Researcher: The target is a bacterial VOC domain-containing protein: MESSGDIESLSAITLATHDMARAVRFYRALGFRIVHGGENEAFTSFALGSSFLNLTGETHAPIGFWGRVIIYVSDVDAFYRRAKAHGIEPQFEPRDAPWNERYFHLTDPDGHELSFARPL

The starting nanobody, numbered sequentially along its chain, is: EVQLVESGGGLVQPGGSLRLSCAASRFYIEGFTMYWVRQAPGKGLEWVSEISPDGGTKKYPDSVKGRFTISRDNAKNTLYLQMNSLRPEDTAVYYCAAKGRVATPDHHVQYVEYRGQGTLVTVSS

This is the structural model for those sequences.
């Protein structure tokens, strides 16, 4: 029997960090849950529904814009307020997009671009 | 390496209460479904309670519903079971357990289960 080799899903995105403890604290403050690793490990994995957001320890130059990871959350405004309560400064307040999502953006401690969103 | 260590068991009279604790080391419970199982003398394992990673969903079989309460403190990396109105048939070794999916740099996604060594609860006059 031959498989078609169809694309099924995005399993994970792995982001580089030069300071694992700082990055782990940032994501945990936002409510991401660790399933492997932690502040003192070279690799940390957070659950994202059926997928994962991973962090890998690396020495890297400051990054420019390479892209944005878009993450759906159950309540964009509540997520925004949680970020603010933990001293995290989003790029702007939640807004409705012409593509029918409510969203806002964050930059993580290593300069990675994030969007937290939900379909309207 | 990964460990779950139960405590709080002991001898208690019928109608009494006990609170079991389960401390995790070398992994964070916050990403896992946590649960309790028990094994009475000469019996198989019986599922006792389950709690989702965020604590929002708790499940119990009819045999303990209304008497037992599962809870978790993710910041202390600890799971709890409050047992009230204890009966002789609750006598068992109680095990703390964790289950979930993990991704590691050297491996694909794996489904894992971790279990502790157990703590004995005896309900007797």
């Amino acid at each position: 029997m031959e498989s078609s080799g169809d694309i099924e899903s995005l399993s994970a995105i792995t982001l580089a960090t030069h300071d694992m403890a700082r990055a782990v604290r940032f994501y945990r403050a936002l409510g991401f849950r660790i399933v492997h690793g932690g502040e003192n490990e070279a690799f940390t994995s957070f659950a994202l529904g059926s997928s994962f957001l991973n962090l890998t320890g690396e020495t890297h130059a400051p990054i420019g814009f390479w892209g944005r990871v878009i993450i759906y959350v159950s309540d964009v405004d509540a997520f925004y307020r949680r970020a603010k309560a933990h001293g995290i400064e989003p790029q702007f307040e939640p807004r409705d997009a012409p593509w029918n999502e409510r969203y806002f953006h964050l930059t993580d401690p290593d300069g990675h671009e994030l969007s937290f969103a939900r379909p309207l | 390496e990964v460990q779950l260590v139960e405590s709080g068991g002991g001898l208690v009279q019928p109608g009494g209460s006990l609170r079991l604790s389960c401390a995790a080391s070398r992994f964070y419970i916050e990403g896992f479904t946590m649960y309790w199982v028990r094994q009475a003398p000469g019996k198989g394992l019986e599922w006792v309670s389950e709690i989702s990673p965020d604590g929002g969903t708790k499940k119990y079989p009819d045999s303990v519903k209304g008497r037992f309460t599962i809870s978790r403190d993710n910041a202390k990396n600890t799971l709890y079971l409050q047992m009230n109105s204890l009966r002789p048939e609750d006598t068992a070794v109680y095990y703390c357990a964790a289950k979930g999916r993990v991704a590691t740099p050297d491996h694909h996604v794996q489904y894992v289960e971790y279990r502790g060594q157990g703590t004995l609860v005896t309900v007797s006059s």

Modeller: Every structure and binding outcome here is computed rather than measured.

Researcher: True or false: Y28M, F32Y and D54E together weaken the nanobody's binding.

Modeller: True, predicted binding weakens, so the starting design stays. Originally, binder Y28 and F32 rest against target I34 and V35 respectively, while binder D54 grazes target R33. The new design has no reliable placement, and no single replacement can be blamed.

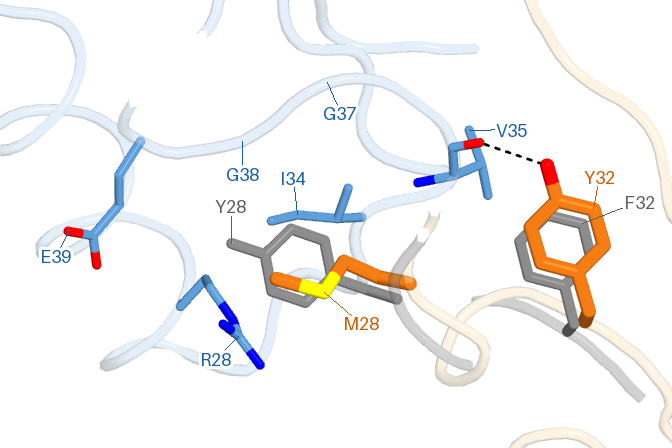
Y28M and F32Y near target I34 and V35, with old side chains gray, new ones orange and target residues blue. These views use one predicted model apiece and draw its polar contacts as dashes; the discussion ignores those that don't recur across predictions.

Researcher: What is your best estimate: do Y28K, R101N and V102M strengthen, weaken or preserve binding?

Modeller: They weaken it, by this prediction, and are dropped. Besides changing Y28, they remove two CDR3 side chains: R101, which hydrogen-bonds to the target's S50 backbone and leans on its F52, and V102, which meets target V35. The new contacts are uncertain.

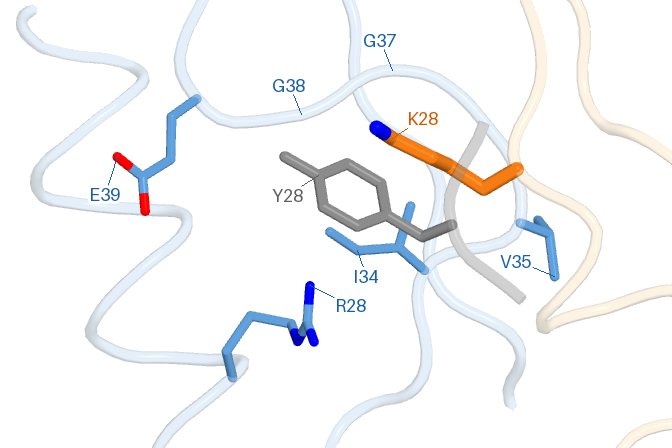
Y28K with target R28, I34 and V35.

Researcher: D54S, R101T and P105G: keep or toss, binding-wise?

Modeller: Toss; predicted binding worsens. Threonine lacks arginine's reach, and glycine removes the proline ring that sits against target F43. Either could matter, but there is no dependable pose to check.

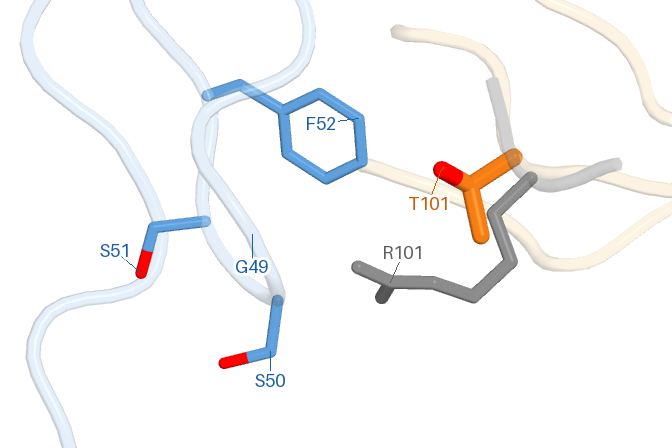
R101T with target S50 and F52.

Researcher: What would you expect T104I to do to binding, if anything?

Modeller: Probably nothing; predicted binding is similar, so threonine stays. Binder T104 only brushes target F43, so there may be little to lose, though the isoleucine's placement is uncertain.

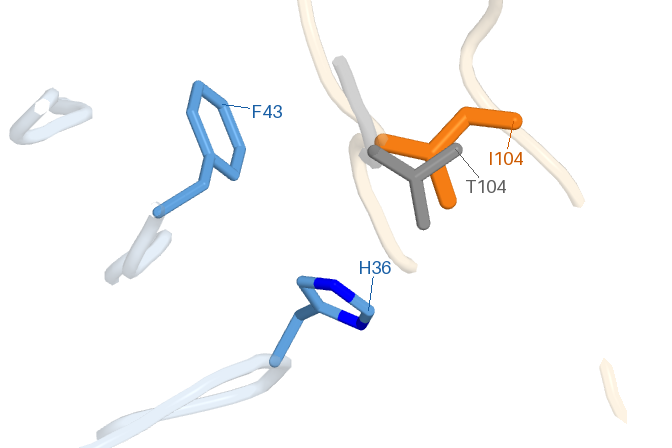
T104I with target H36 and F43.

Researcher: Can you tell me whether E30D, A103S and T104S damage the interface?

Modeller: Yes, binding is predicted to suffer, so they are dropped. Binder E30 forms a salt bridge with target R28, lies against R33 and hydrogen-bonds to the I34 backbone. Binder A103 touches target F52. Aspartate may be too short and serine too polar for those contacts, but no trustworthy pose confirms this.

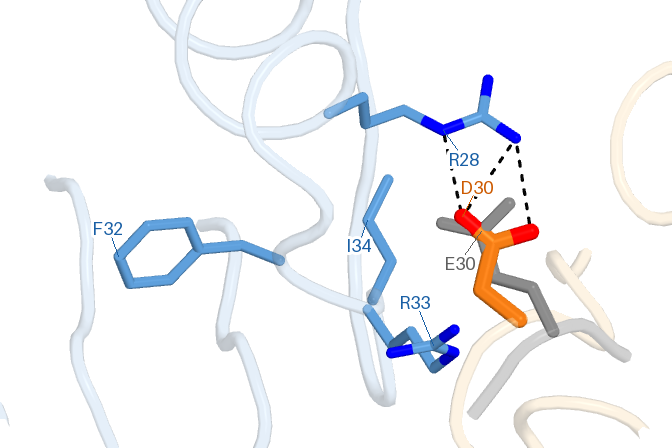
E30D with target R28, R33 and I34.

Researcher: True or false: F32Y, P105I and V109L make a weaker binder.

Modeller: True, as modelled, so none is kept. The original residues make nonpolar contacts with target V35, F43 and F52, respectively. Each replacement is larger, so crowding is possible, but the pose is unresolved.

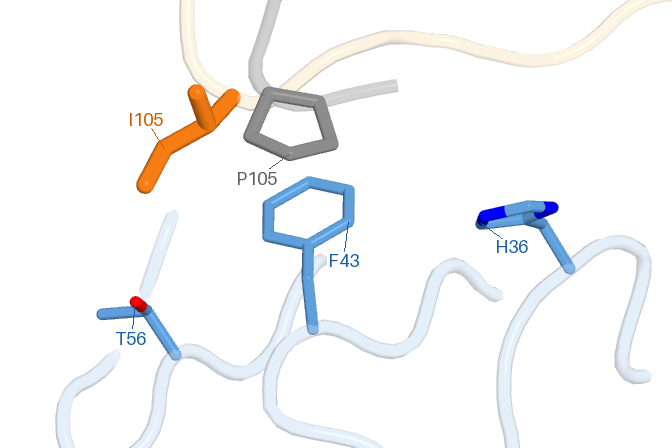
P105I with target H36, F43 and T56.

Researcher: By your estimate, does V102I strengthen, weaken or preserve binding?

Modeller: It strengthens predicted binding, giving the best design so far. Both side chains sit against target V35. Isoleucine keeps valine's branching and adds a carbon, which may fill that hydrophobic contact more fully.

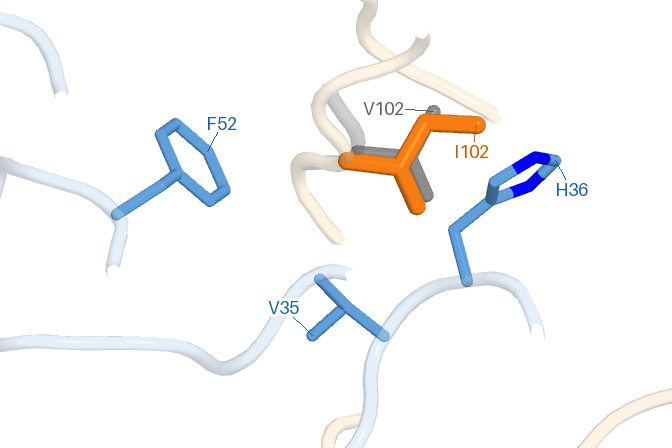
V102I with target V35, H36 and F52.

Researcher: T104D on that design: keep or toss?

Modeller: Toss; computed binding worsens sharply. In the best design so far, binder T104 rests against target H36, but the aspartate design cannot be placed reliably. A poorly accommodated charge is one possibility, at least with these neighbouring loop residues.

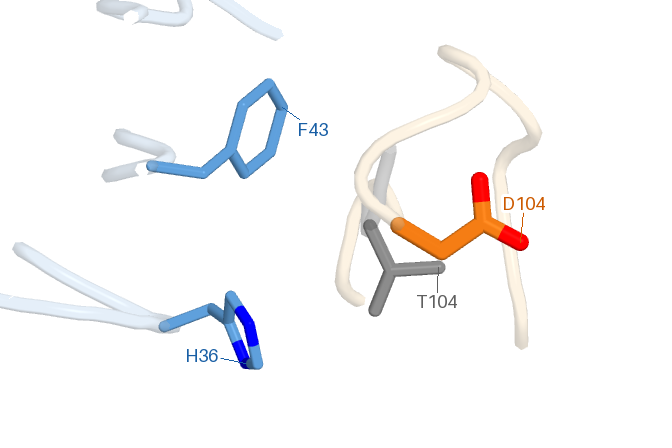
T104D with target H36 and F43.

Researcher: What do you expect F32I to do to binding strength?

Modeller: Weaken it greatly, the prediction says, so phenylalanine stays. Binder F32 lies against target V35, and the new pose is uncertain. Since isoleucine is also hydrophobic, the ring's size or shape probably matters.

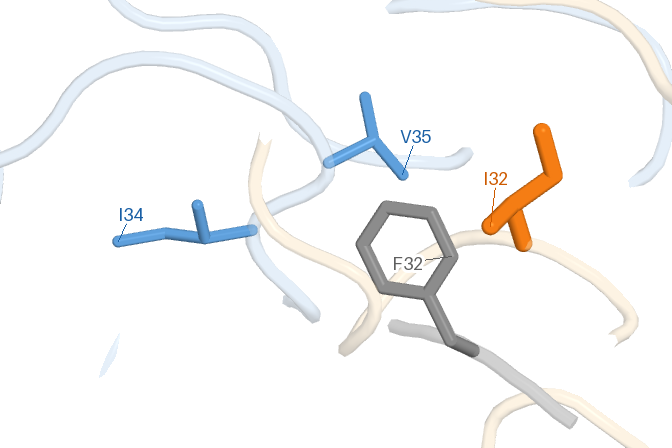
F32I with target I34 and V35.

Researcher: Can you say whether A103M damages the interface?

Modeller: No, it is predicted to benefit binding, and this becomes the best design so far. Alanine touches only target F52, whereas methionine also reaches target A12, suggesting room for a longer nonpolar chain. Binder P105 also gains contact with target H36.

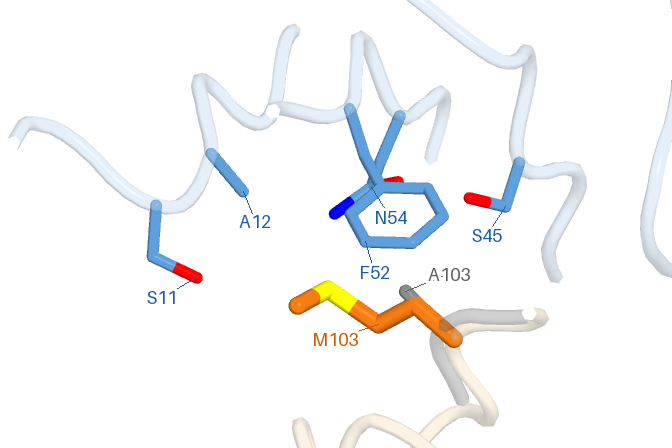
A103M with target A12 and F52.

Researcher: True or false: adding T104D, P105Q and Y111E weakens binding.

Modeller: False, predicted binding strengthens, and all three enter the best design so far. Binder D104 settles against target H36, which threonine only skims in the preceding design. Binder Q105 keeps proline's contact with target F43 but not H36, and position 111 has no steady contact before or after. No replacement earns individual credit. Since T104D alone fares badly earlier, its effect probably depends on its neighbours, now including M103 and Q105.

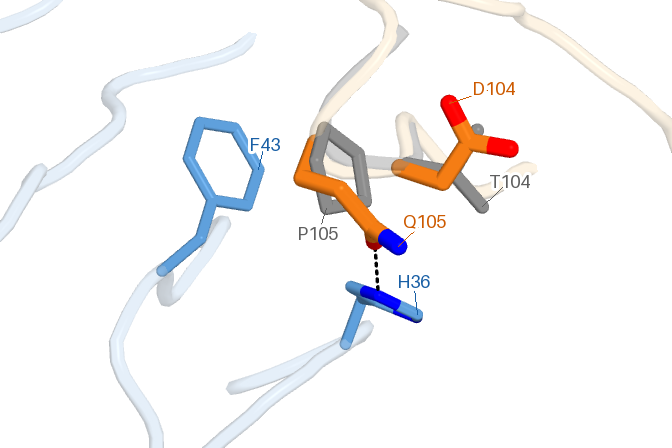
P105Q and T104D with target H36 and F43.

Researcher: Your best estimate for D104I: stronger, weaker or unchanged?

Modeller: Weaker, by this prediction, so aspartate stays. Both residues contact target H36, so the contacts alone don't explain it. In this version of the loop, a carboxylate may suit the histidine better than a hydrocarbon does.

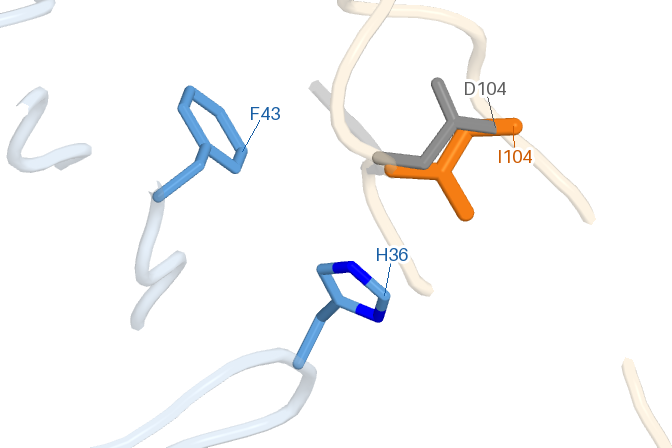
D104I with target H36 and F43.

Researcher: M103A: keep or toss?

Modeller: Toss; modelled binding falls steeply. Alanine retains contact with target F52 but loses A12, supporting the idea that methionine's reach matters.

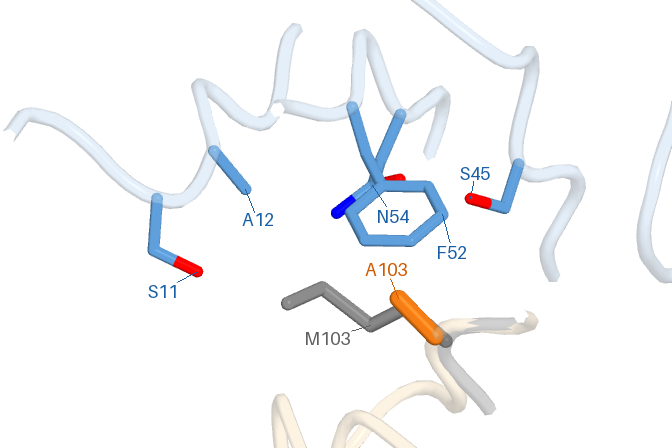
M103A with target A12 and F52.

Researcher: What would you expect from F32M, R101Y and I102H?

Modeller: Much weaker predicted binding, so they are dropped. Binder M32 loses steady contact with the target. Binder Y101 lacks the hydrogen bond to target S50 and only grazes V35 and F52. Binder H102 trades target V35 for contact and a hydrogen bond with H36, which binder D104 no longer holds. The new bond apparently cannot offset the combined losses.

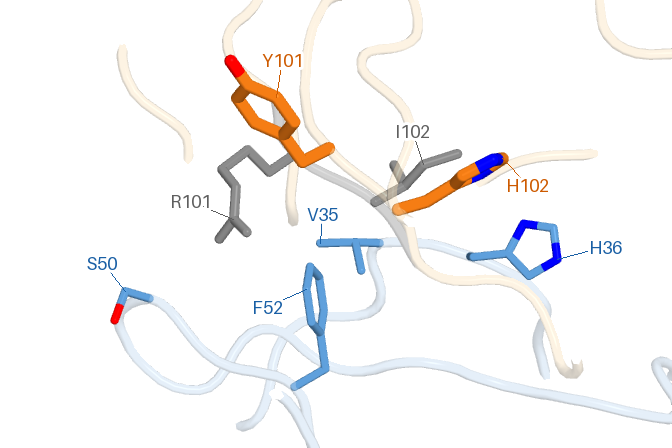
I102H and R101Y with target V35, H36, S50 and F52.

Researcher: Can you tell me whether E30M harms the interface?

Modeller: Yes, predicted binding suffers badly, so glutamate stays. Methionine touches target G31 but gives up the R28 salt bridge, the R33 contact and the I34 backbone hydrogen bond. Binder P53 picks up target R33, seemingly a poor substitute for those polar interactions.

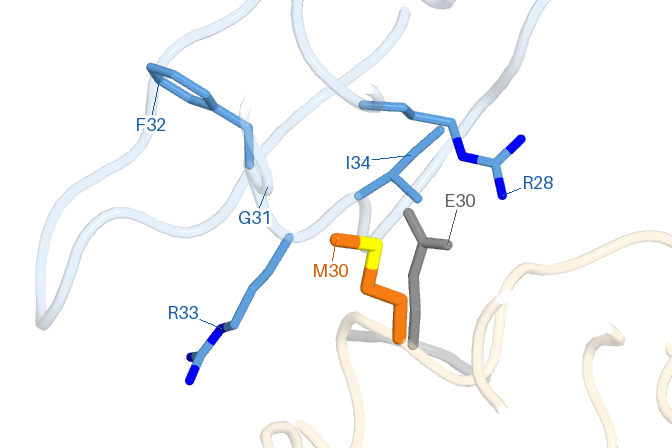
E30M with target R28, G31, R33 and I34.

Researcher: True or false: Q105E makes a weaker binder.

Modeller: False; computed binding barely shifts, and glutamine stays. Glutamate keeps the contact with target F43 and adds a hydrogen bond to H36. The cost of partly burying a charge may cancel that gain.

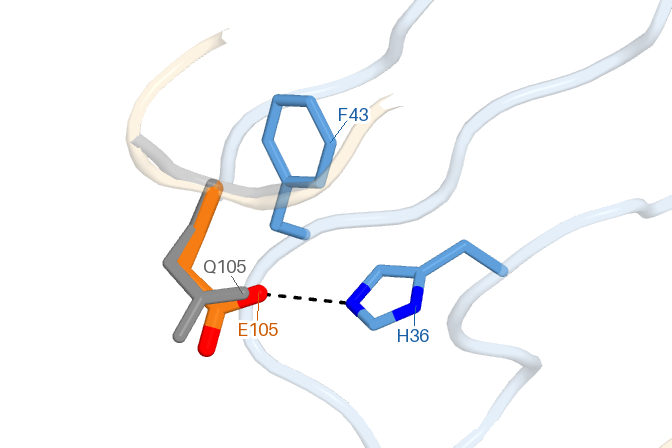
Q105E with target H36 and F43.

Researcher: By your estimate, do R101E, M103F and D104T strengthen, weaken or preserve binding?

Modeller: They weaken it greatly in the prediction and are dropped. Binder E101 reverses the charge, loses the bond to target S50 and only brushes V35 and F52. Binder T104 merely skims target H36 and F43. Binder F103 adds target F43 and N54 to the A12 and F52 contacts, but its own effect cannot be separated.

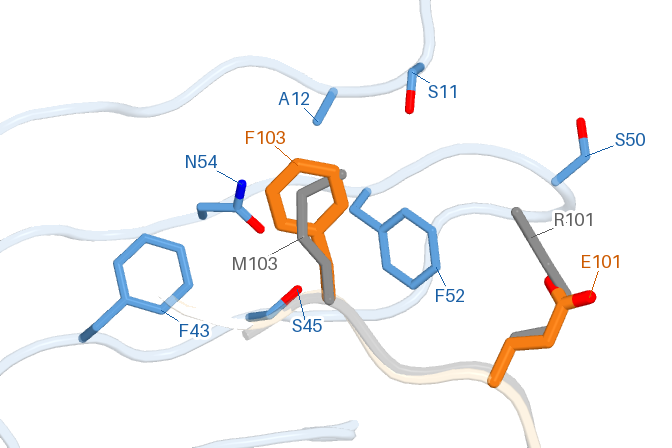
M103F and R101E with target A12, F43, S50, F52 and N54.

Researcher: Which design is best overall?

Modeller: The one carrying V102I, A103M, T104D, P105Q and Y111E. Its predicted binding is far better than the starting design's, with moderate confidence in the interface: EVQLVESGGGLVQPGGSLRLSCAASRFYIEGFTMYWVRQAPGKGLEWVSEISPDGGTKKYPDSVKGRFTISRDNAKNTLYLQMNSLRPEDTAVYYCAAKGRIMDQDHHVQEVEYRGQGTLVTVSS

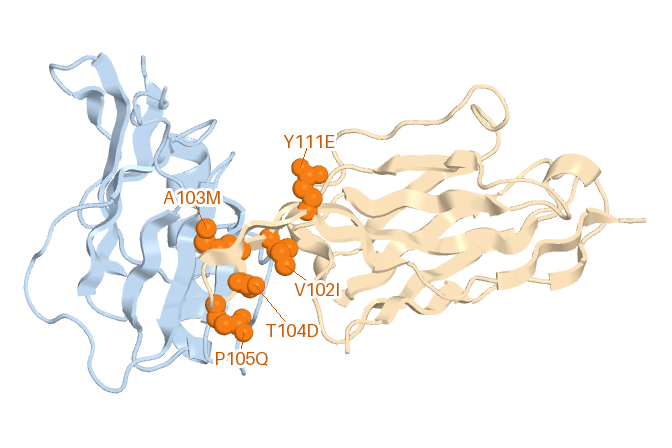
The final complex, with the target pale blue, the binder pale orange and side chains that differ from the start as orange spheres.

Researcher: What does this target want from a binder?

Modeller: In CDR1, the predictions favor glutamate at 30 for target R28 and the I34 backbone, and phenylalanine at 32 against target V35. Binder Y28 rests on target R28 and I34, while binder G31 pairs its backbone with that of target I34.

In CDR3, they favor isoleucine at 102 against target V35 and a long nonpolar methionine at 103 spanning target A12 and F52. Binder R101, bonded to the target's S50 backbone, and binder V109 also meet F52, though neither is tested alone. Position 105 accepts glutamine or glutamate against target F43, and aspartate at 104 suits target H36 only alongside the other CDR3 replacements.

The predictions disfavor making 30 nonpolar, removing the ring at 32 or shortening 103, and give no support to trading established contacts for new ones elsewhere.